This document concerns a minibinder against the HPr domain-containing protein from Fictibacillus.

Target sequence: MLKEAAKMKVICRTPLFAGNAGDVVRFFEKYEERVYVKKGGHTANGKSLLGLIALSCYPDSELDVICEPHNPSFYEELFTIGIFQRLPQ

Starting binder sequence: NPSERRARRLKEIEEDLEGAKRILEILENRPEEKLGGVDEVIDIVIDQLEKMIEELENMEPDESQRRAAESGLRQARYYLRAFRRRKRRRAAQ

Backbone model:
């Protein structure tokens, strides 16, 4: 119930390996909120480098990004780092 | 508070170790279809585990945190050996 309203669907434009995963973790670590990333049936702590790599994200992977508690500024800034593309709606 | 920071850090380490476990499973089961650069990923995991081990070896956990720190260190050393073995095997081909 609580989680369906808080998530943002995105497309990952680049693989989440190597330096790109590190850039994502550094971005998420700026926020005190808990951040999760979901792909298929797997969920990772967004602040865990090895957790993100283990999601096996390749270009054009569709992900859910979840910020708890909800922070609209987090979602607005998410698309400024050049790794994620906002899905319409 | 230093104790709360250590607790959070130990929790983050546990999550990273679970990531290492999953990556090792991927490496055993069709790695090229699931990872973009197998050798680069192996190098990243080794680097992260080496840093994690040094952090854990220098950590002075409270008595309530000692079990988690010892478990983390054992696991990090186990995975470090496993990833180093895989790196050596790939280099020998």
């Amino acid at each position: 119930m609580l989680k369906e309203a808080a998530k943002m669907k995105v497309i990952c434009r680049t693989p989440l390996f190597a330096g790109n995963a590190g850039d994502v973790v550094r971005f998420f670590e700026k926020y005190e909120e808990r951040v999760y990333v979901k792909k298929g049936g797997h969920t990772a702590n967004g602040k865990s480098l090895l957790g993100l790599i283990a999601l096996s994200c390749y270009p054009d992977s569709e992900l859910d990004v979840i910020c708890e508690p909800h922070n609209p500024s987090f979602y607005e800034e998410l698309f400024t780092i050049g790794i994620f593309q906002r899905l319409p709606q | 508070n230093p104790s709360e920071r250590r607790a959070r850090r130990l929790k983050e380490i546990e999550e990273d170790l679970e990531g290492a476990k999953r990556i090792l499973e991927i490496l055993e089961n069709r790695p090229e279809e699931k990872l973009g650069g197998v050798d680069e990923v192996i190098d990243i995991v080794i680097d992260q585990l080496e840093k994690m081990i040094e952090e854990l070896e220098n950590m002075e956990p409270d008595e309530s945190q000692r079990r988690a720190a010892e478990s983390g260190l054992r696991q990090a050393r186990y995975y470090l050996r496993a990833f180093r073995r895989r790196k050596r095997r790939r280099a020998a081909q």

Structures and binding effects here are all computed by models, and none should be read as an experimental finding.

Each step tries one or more mutations on the incumbent, the best design so far, which at first is the starting design. What happens when the binder takes methionine in place of Asp16 on helix 1 and isoleucine in place of Val41 on helix 2? Asp16 hydrogen-bonds to the target's Ser48, and Val41 packs against the target's Ile53.

Predicted affinity is much lower, so the incumbent stays as it is. The model gives no reliable placement for the altered binder, so there are no new contacts to read. One plausible factor is that methionine cannot replace the charge and hydrogen bonding of Asp16, though the two mutations are not separated.

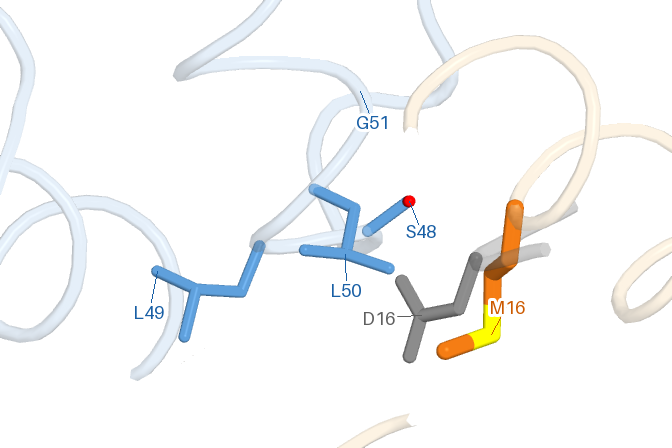
Methionine in place of Asp16, with the old side chain gray, the new one orange, and target residues Ser48, Leu49, Leu50 and Gly51 blue. In every panel, a dashed line is a polar contact in that particular model; only those that persist from model to model count as bonds in the text.

Now consider aspartate in place of Glu15 and methionine in place of Ile26, both on helix 1. Glu15 hydrogen-bonds to and packs on the target's Asn45, while Ile26 lies against the target's Ala54. Does this pair help?

The pair comes out ahead in the prediction, and both mutations are carried forward. Asp15 and Met26 keep the contacts of their predecessors. The gain appears next door: binder Asp16 now bonds through its backbone to target Ser48 and through its side chain to the backbone of target Leu50. The shorter acid at 15 may let the helix settle closer, but the pair cannot be split.

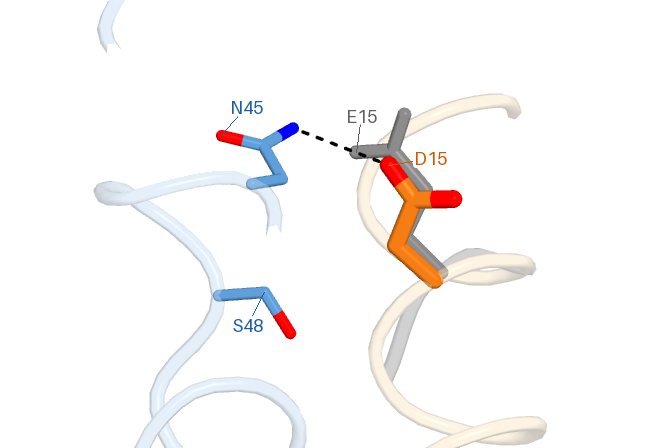
Aspartate in place of Glu15, shown with target residues Asn45 and Ser48.

On helix 2, Ile44 packs against the target's Ala18. What follows from threonine in place of Ile44, a smaller and more polar side chain?

This single mutation is predicted to improve binding, and Thr44 joins the incumbent. Oddly, the new side chain makes only light contact with target Ala18, Leu49 and Ile53, while binder Leu35 now packs on target Phe17. Less bulk at 44 may allow a better overall fit, but the contacts alone do not explain the gain.

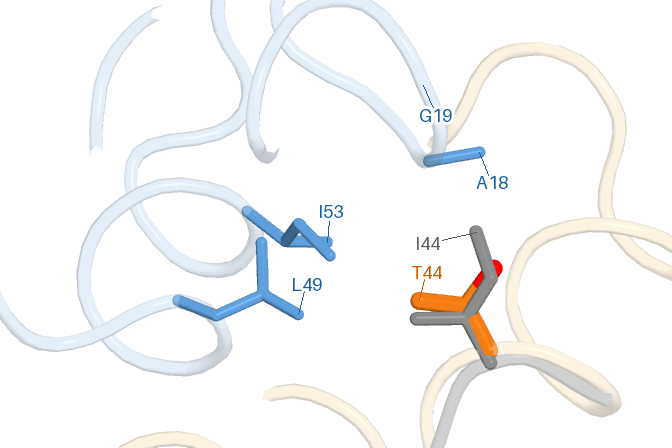
Threonine in place of Ile44, shown with target residues Ala18, Gly19, Leu49 and Ile53.

Would more hydrophobic bulk serve the same region? This step puts valine in place of Ala20 on helix 1, where alanine only grazes the target's Leu50, and leucine in place of Thr44, which lightly touches target Ala18, Leu49 and Ile53.

The design ranks far lower, and the incumbent keeps Ala20 and Thr44. Both new side chains do pack, Val20 on target Leu50 and Leu44 on Ala18, Leu49 and Ile53. Yet Asp15 loses its contacts with target Asn45, and the backbone of Asp16 loses its bond to Ser48. The added bulk probably pushes helix 1 out of place, from one position or both.

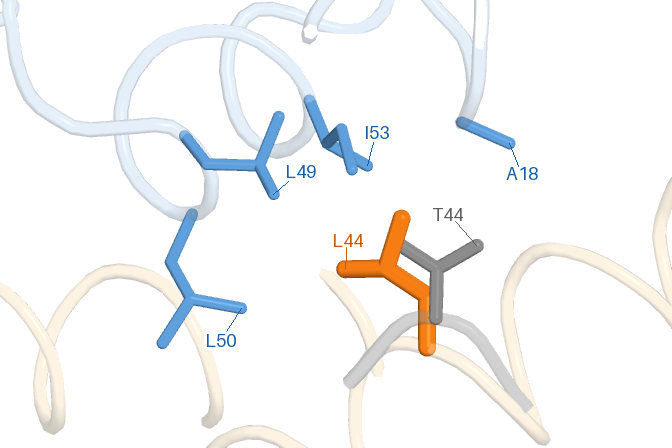
Leucine in place of Thr44, shown with target residues Ala18, Leu49, Leu50 and Ile53.

Three mutations come together next: valine in place of Glu12, isoleucine in place of Met26, and tyrosine in place of Lys34. On helix 1, Glu12 sits near the target's Glu29, a like charge, and Met26 packs on target Ala54. In the loop between the helices, Lys34 bonds through its backbone to target Ser56. How does the trio fare?

The trio is predicted to be helpful, and all three mutations are carried forward, which returns position 26 to its original isoleucine. Tyr34 packs on target Phe17, Ile53 and Ser56, and its side chain bonds to the backbone of Ile53. Binder Glu33 gains a bond to Ser56, whereas Arg22 loses one to the backbone of Ala54. Val12 and Ile26 touch the target only lightly. Tyrosine's large aromatic ring is the clearest new asset, though credit cannot be assigned within the trio.

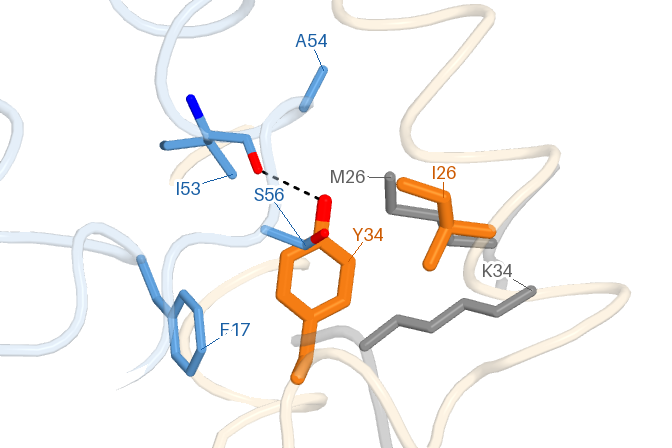
Tyrosine in place of Lys34 and isoleucine in place of Met26, shown with target residues Phe17, Ile53, Ala54 and Ser56.

What if alanine goes in place of Val12, arginine in place of Asp16, and phenylalanine in place of Tyr34? Val12 grazes target Asn45, Lys47 and Ser48. Asp16 now bonds to Ser48 through both backbone and side chain, reaches the backbone of Leu49 and Leu50, and packs on Leu50. Tyr34 has the contacts just described.

Predicted affinity is much lower, and the incumbent is unchanged. Phe34 keeps the packing but not the hydrogen bond, Ala12 has no lasting contact, and Arg16 only brushes Ser48 and Leu50. Asp15 also stops packing on Asn45. Reversing the charge at 16 is a likely contributor, but three mutations share the result.

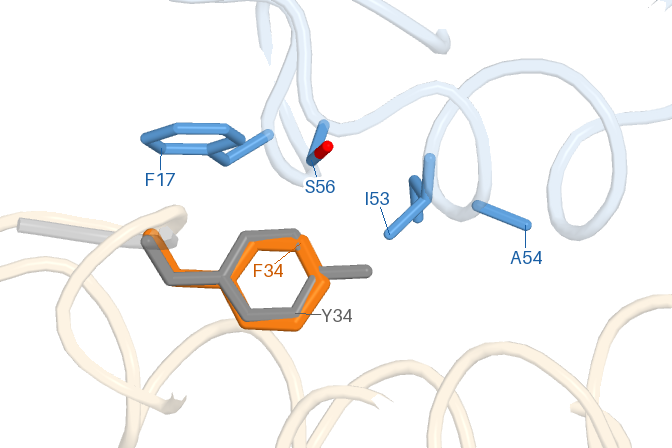
Phenylalanine in place of Tyr34, shown with target residues Phe17, Ile53, Ala54 and Ser56.

Can helix 1 accept proline in place of Asp16, together with asparagine in place of Arg22? Asp16 holds its network around target Ser48, Leu49 and Leu50, while Arg22 hydrogen-bonds to the target's His42 and packs on His42 and Ala54.

The pair is predicted to be very harmful, so neither mutation is kept. The whole binder shifts in the model. Pro16 and Asn22 keep only faint contact, with Leu50 and Ala54 respectively, and Asp15 and Val45 lose packing on Asn45 and Leu50. Proline lacks aspartate's charge and tends to disrupt helices, a plausible cause that the pairing leaves unproven.

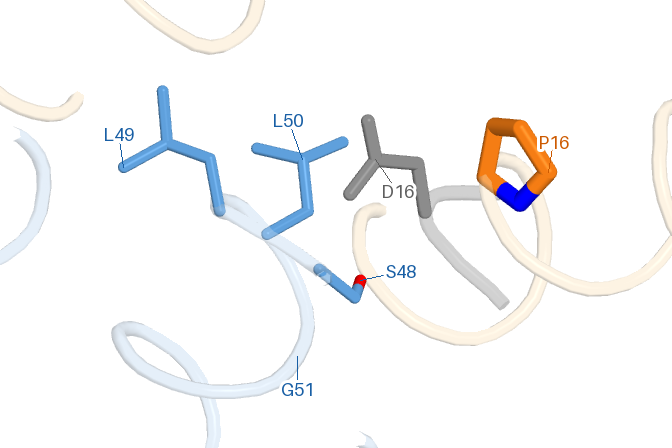
Proline in place of Asp16, shown with target residues Ser48, Leu49, Leu50 and Gly51.

How much does charge matter a little further along? Glutamate goes in place of Arg22, the partner of target His42 and Ala54, and lysine in place of Gln48 on helix 2, which packs on target Leu49 and Leu50.

Predicted affinity is about the same, and the incumbent stays. Glu22 still packs on Ala54 but no longer reaches His42, and Lys48 keeps both leucine contacts. The link to His42 may therefore count for little, unless the two mutations offset each other.

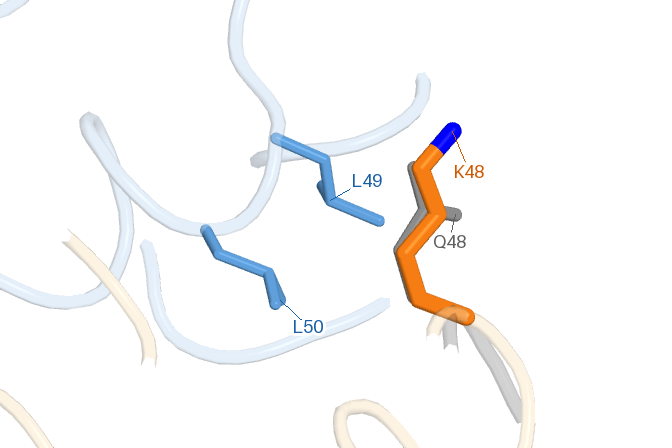
Lysine in place of Gln48, shown with target residues Leu49 and Leu50.

Glutamine in place of Asp16 is a gentler swap, similar in shape but uncharged. It arrives with leucine in place of Arg22 and valine in place of Ile23, a helix 1 residue that packs on target Leu50, Ile53 and Ala54. Is Asp16's network of bonds enough to carry the design?

The trio comes out far behind in the prediction, and nothing is carried forward. Gln16 still bonds to Ser48 and to the backbone of Leu49 and Leu50. Leu22 keeps Ala54 but not His42, and Val23 loses Leu50. Since most of the bonds at 16 survive, the missing negative charge is a reasonable suspect, with the smaller Val23 a possible accomplice.

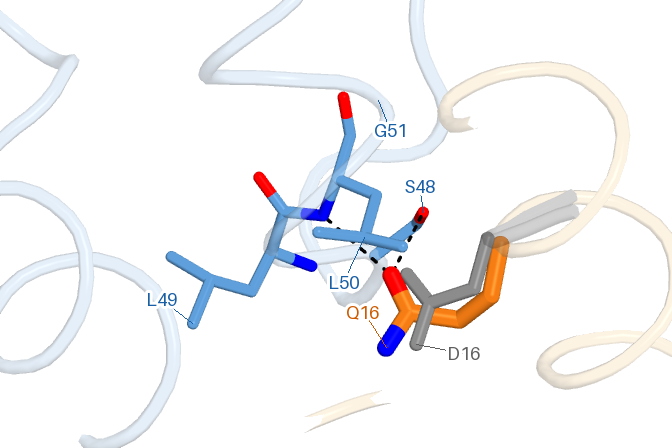
Glutamine in place of Asp16, shown with target residues Ser48, Leu49, Leu50 and Gly51.

Val41 on helix 2 packs on the target's Phe17 and Ile53. What does it cost to trim it, with alanine in place of Val41 and nothing else altered?

The mutation is predicted to be harmless, neither better nor worse, and the incumbent keeps valine. Ala41 only skims Phe17 and no longer reaches Ile53. The packing lost with the smaller side chain seems to carry little weight in the prediction.

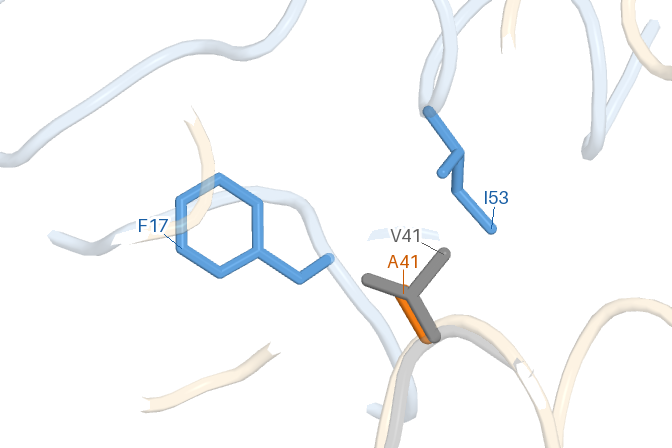
Alanine in place of Val41, shown with target residues Phe17 and Ile53.

In the loop, Glu33 hydrogen-bonds to the target's Ser56. Does the length of this acid matter, if aspartate goes in place of Glu33?

It ranks level with the incumbent, which is retained. Asp33 is one carbon shorter and only lightly touches Phe17 and Ser56, without the bond, while binder Ile26 now packs on Ala54. The bond to Ser56 appears dispensable here, or the new packing makes up for it.

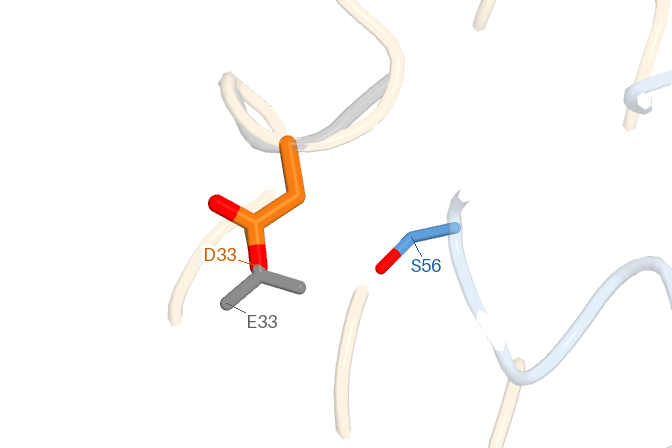
Aspartate in place of Glu33, shown with target residue Ser56.

Arg22 is the binder's link to target His42, and it also packs on Ala54. What remains when serine, small and uncharged, goes in place of Arg22 by itself?

Predicted affinity is essentially unchanged, and the incumbent keeps arginine. Ser22 merely grazes Ala54, and the His42 contacts are gone. With no other mutation present, this suggests that the long, charged side chain adds little to predicted binding.

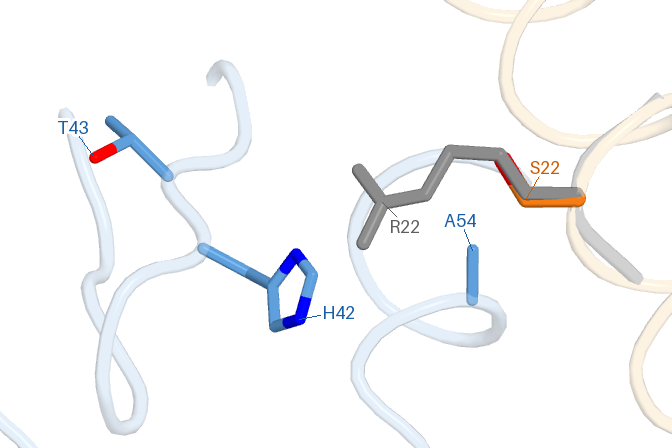
Serine in place of Arg22, shown with target residues His42, Thr43 and Ala54.

Next, leucine goes in place of Glu33, the loop residue bonded to target Ser56, and histidine in place of Gln48, which packs on target Leu49 and Leu50. Does either site insist on its present chemistry?

Together they are predicted to be harmless, with no gain to carry forward. Leu33 lightly touches Phe17 and Ser56 without the bond, and His48 still packs on both leucines. Binder Val12 and Leu49 also pick up packing, on target Ser48 and Leu50. Position 48 probably tolerates varied side chains as long as they cover the leucines.

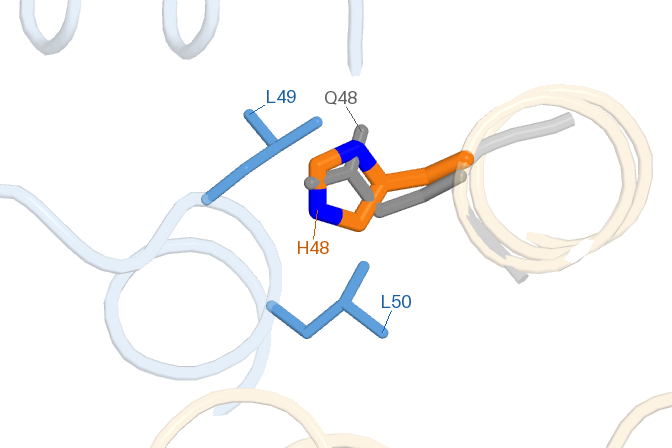
Histidine in place of Gln48, shown with target residues Leu49 and Leu50.

Could larger side chains fill helix 1's face better? Leucine goes in place of Ala20, which grazes target Leu50, and tryptophan in place of Ile23, which packs on target Leu50, Ile53 and Ala54.

The pair is predicted to impair binding severely, and the incumbent stands. Trp23 packs only on Ala54, and Leu20 still just grazes Leu50. In the loop, Glu33 loses its bond to Ser56, and Tyr34 loses both its bond to and its packing on Ile53. Val12 gains packing on Lys47 and Ser48, which does not compensate. Tryptophan is probably too bulky for the space isoleucine fills, though Leu20 may share the blame.

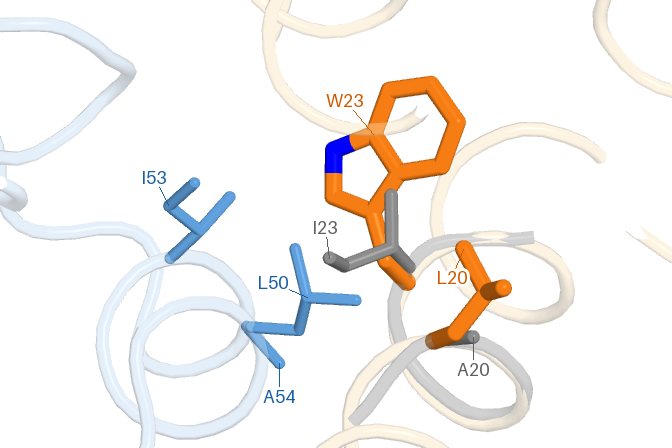
Tryptophan in place of Ile23 and leucine in place of Ala20, shown with target residues Leu50, Ile53 and Ala54.

Here leucine goes in place of Asp16, methionine in place of Gly19, and valine in place of Thr44. Asp16 has its network at target Ser48, Leu49 and Leu50; Gly19, also on helix 1, brushes Leu50, Gly51 and Ala54; Thr44 packs on Ala18 and Ile53. Can greasier contacts take over?

The design ranks far lower, and none of the three is kept. Met19 does pack on Leu50, Gly51 and Ala54, but Leu16 barely meets Leu50, and Val44 trades its old contacts for Leu49. Asp15 loses Asn45, and Gln48 loses Leu49. Losing the charge at 16 again fits the result, without isolating it from the other two.

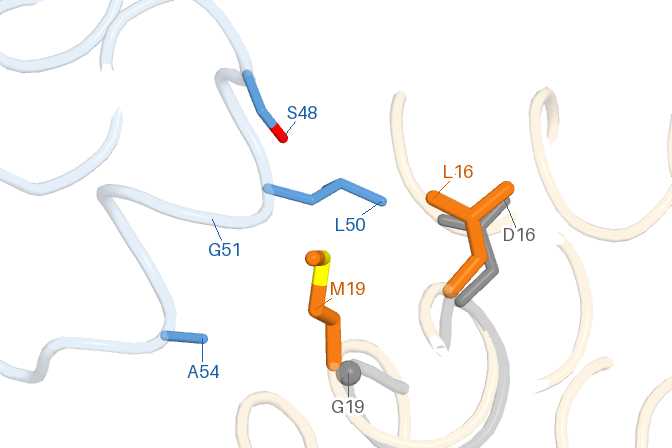
Leucine in place of Asp16 and methionine in place of Gly19, with the old binder laid onto the new pose, shown with target residues Ser48, Leu50, Gly51 and Ala54.

What if leucine goes in place of both Tyr34 and Glu40, and methionine in place of Val41? Tyr34 packs on target Phe17, Ile53 and Ser56 and bonds to the backbone of Ile53. On helix 2, Glu40 packs on Ala18, and Val41 on Phe17 and Ile53.

The trio comes out behind in the prediction, and the incumbent remains. Met41 keeps its contacts and Leu40 moves to Phe17, but Leu34 only brushes Tyr58, and Glu33 loses Ser56. New packing by binder Val12 and Leu35 does not make up the difference. The loss of tyrosine's ring and polar group is a likely factor, not a proven one.

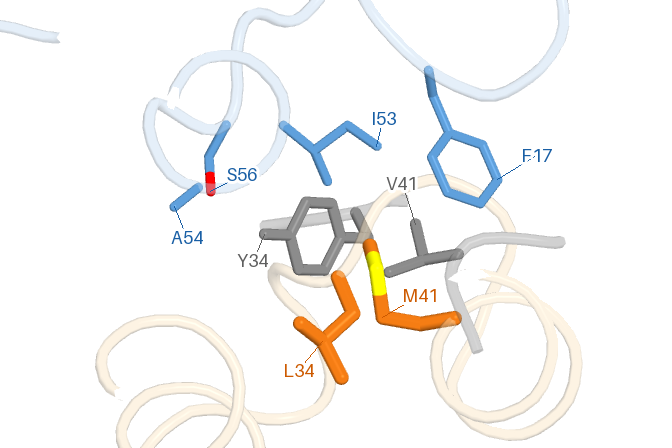
Leucine in place of Tyr34 and methionine in place of Val41, shown with target residues Phe17, Ile53, Ala54 and Ser56.

The overall best is therefore the incumbent formed when Val12, Ile26 and Tyr34 came in. It differs from the start by Val12, Asp15, Tyr34 and Thr44, and its predicted affinity is far higher.

Final binder sequence: NPSERRARRLKVIEDDLEGAKRILEILENRPEEYLGGVDEVIDTVIDQLEKMIEELENMEPDESQRRAAESGLRQARYYLRAFRRRKRRRAAQ

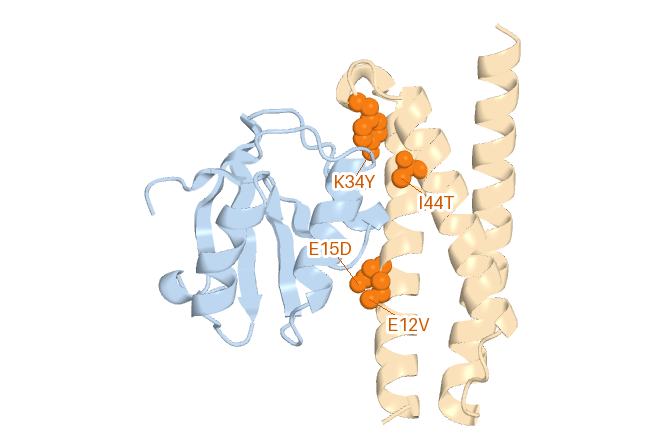
The whole final complex, target pale blue and binder pale orange, with side chains that differ from the start as orange spheres.

What does this target want from a binder? The predictions favor a negative charge at position 16, beside target Ser48, Leu49 and Leu50. All five replacements there rank far lower, even glutamine with most of the bonds intact, although each came with other mutations. Asp15 complements it at Asn45. At 23, a mid-sized hydrophobic such as isoleucine looks best, since valine and tryptophan both appear in much weaker designs, again in company. At 34, an aromatic side chain that can also hydrogen-bond is favored over Phe17 and Ile53, with the same caveat. At 44, threonine beats isoleucine on its own, and leucine and valine appear only in losing combinations.

Other positions are forgiving. Arg22 can become serine and Val41 alanine with no predicted cost, Glu33 can become aspartate, and 48 seems to accept lysine or histidine. The predictions advise against giving up the acid at 16 or adding bulk at 20 and 23, and they warn that extra hydrophobic contact is no gain if it costs helix 1 its polar contacts with Asn45 and Ser48.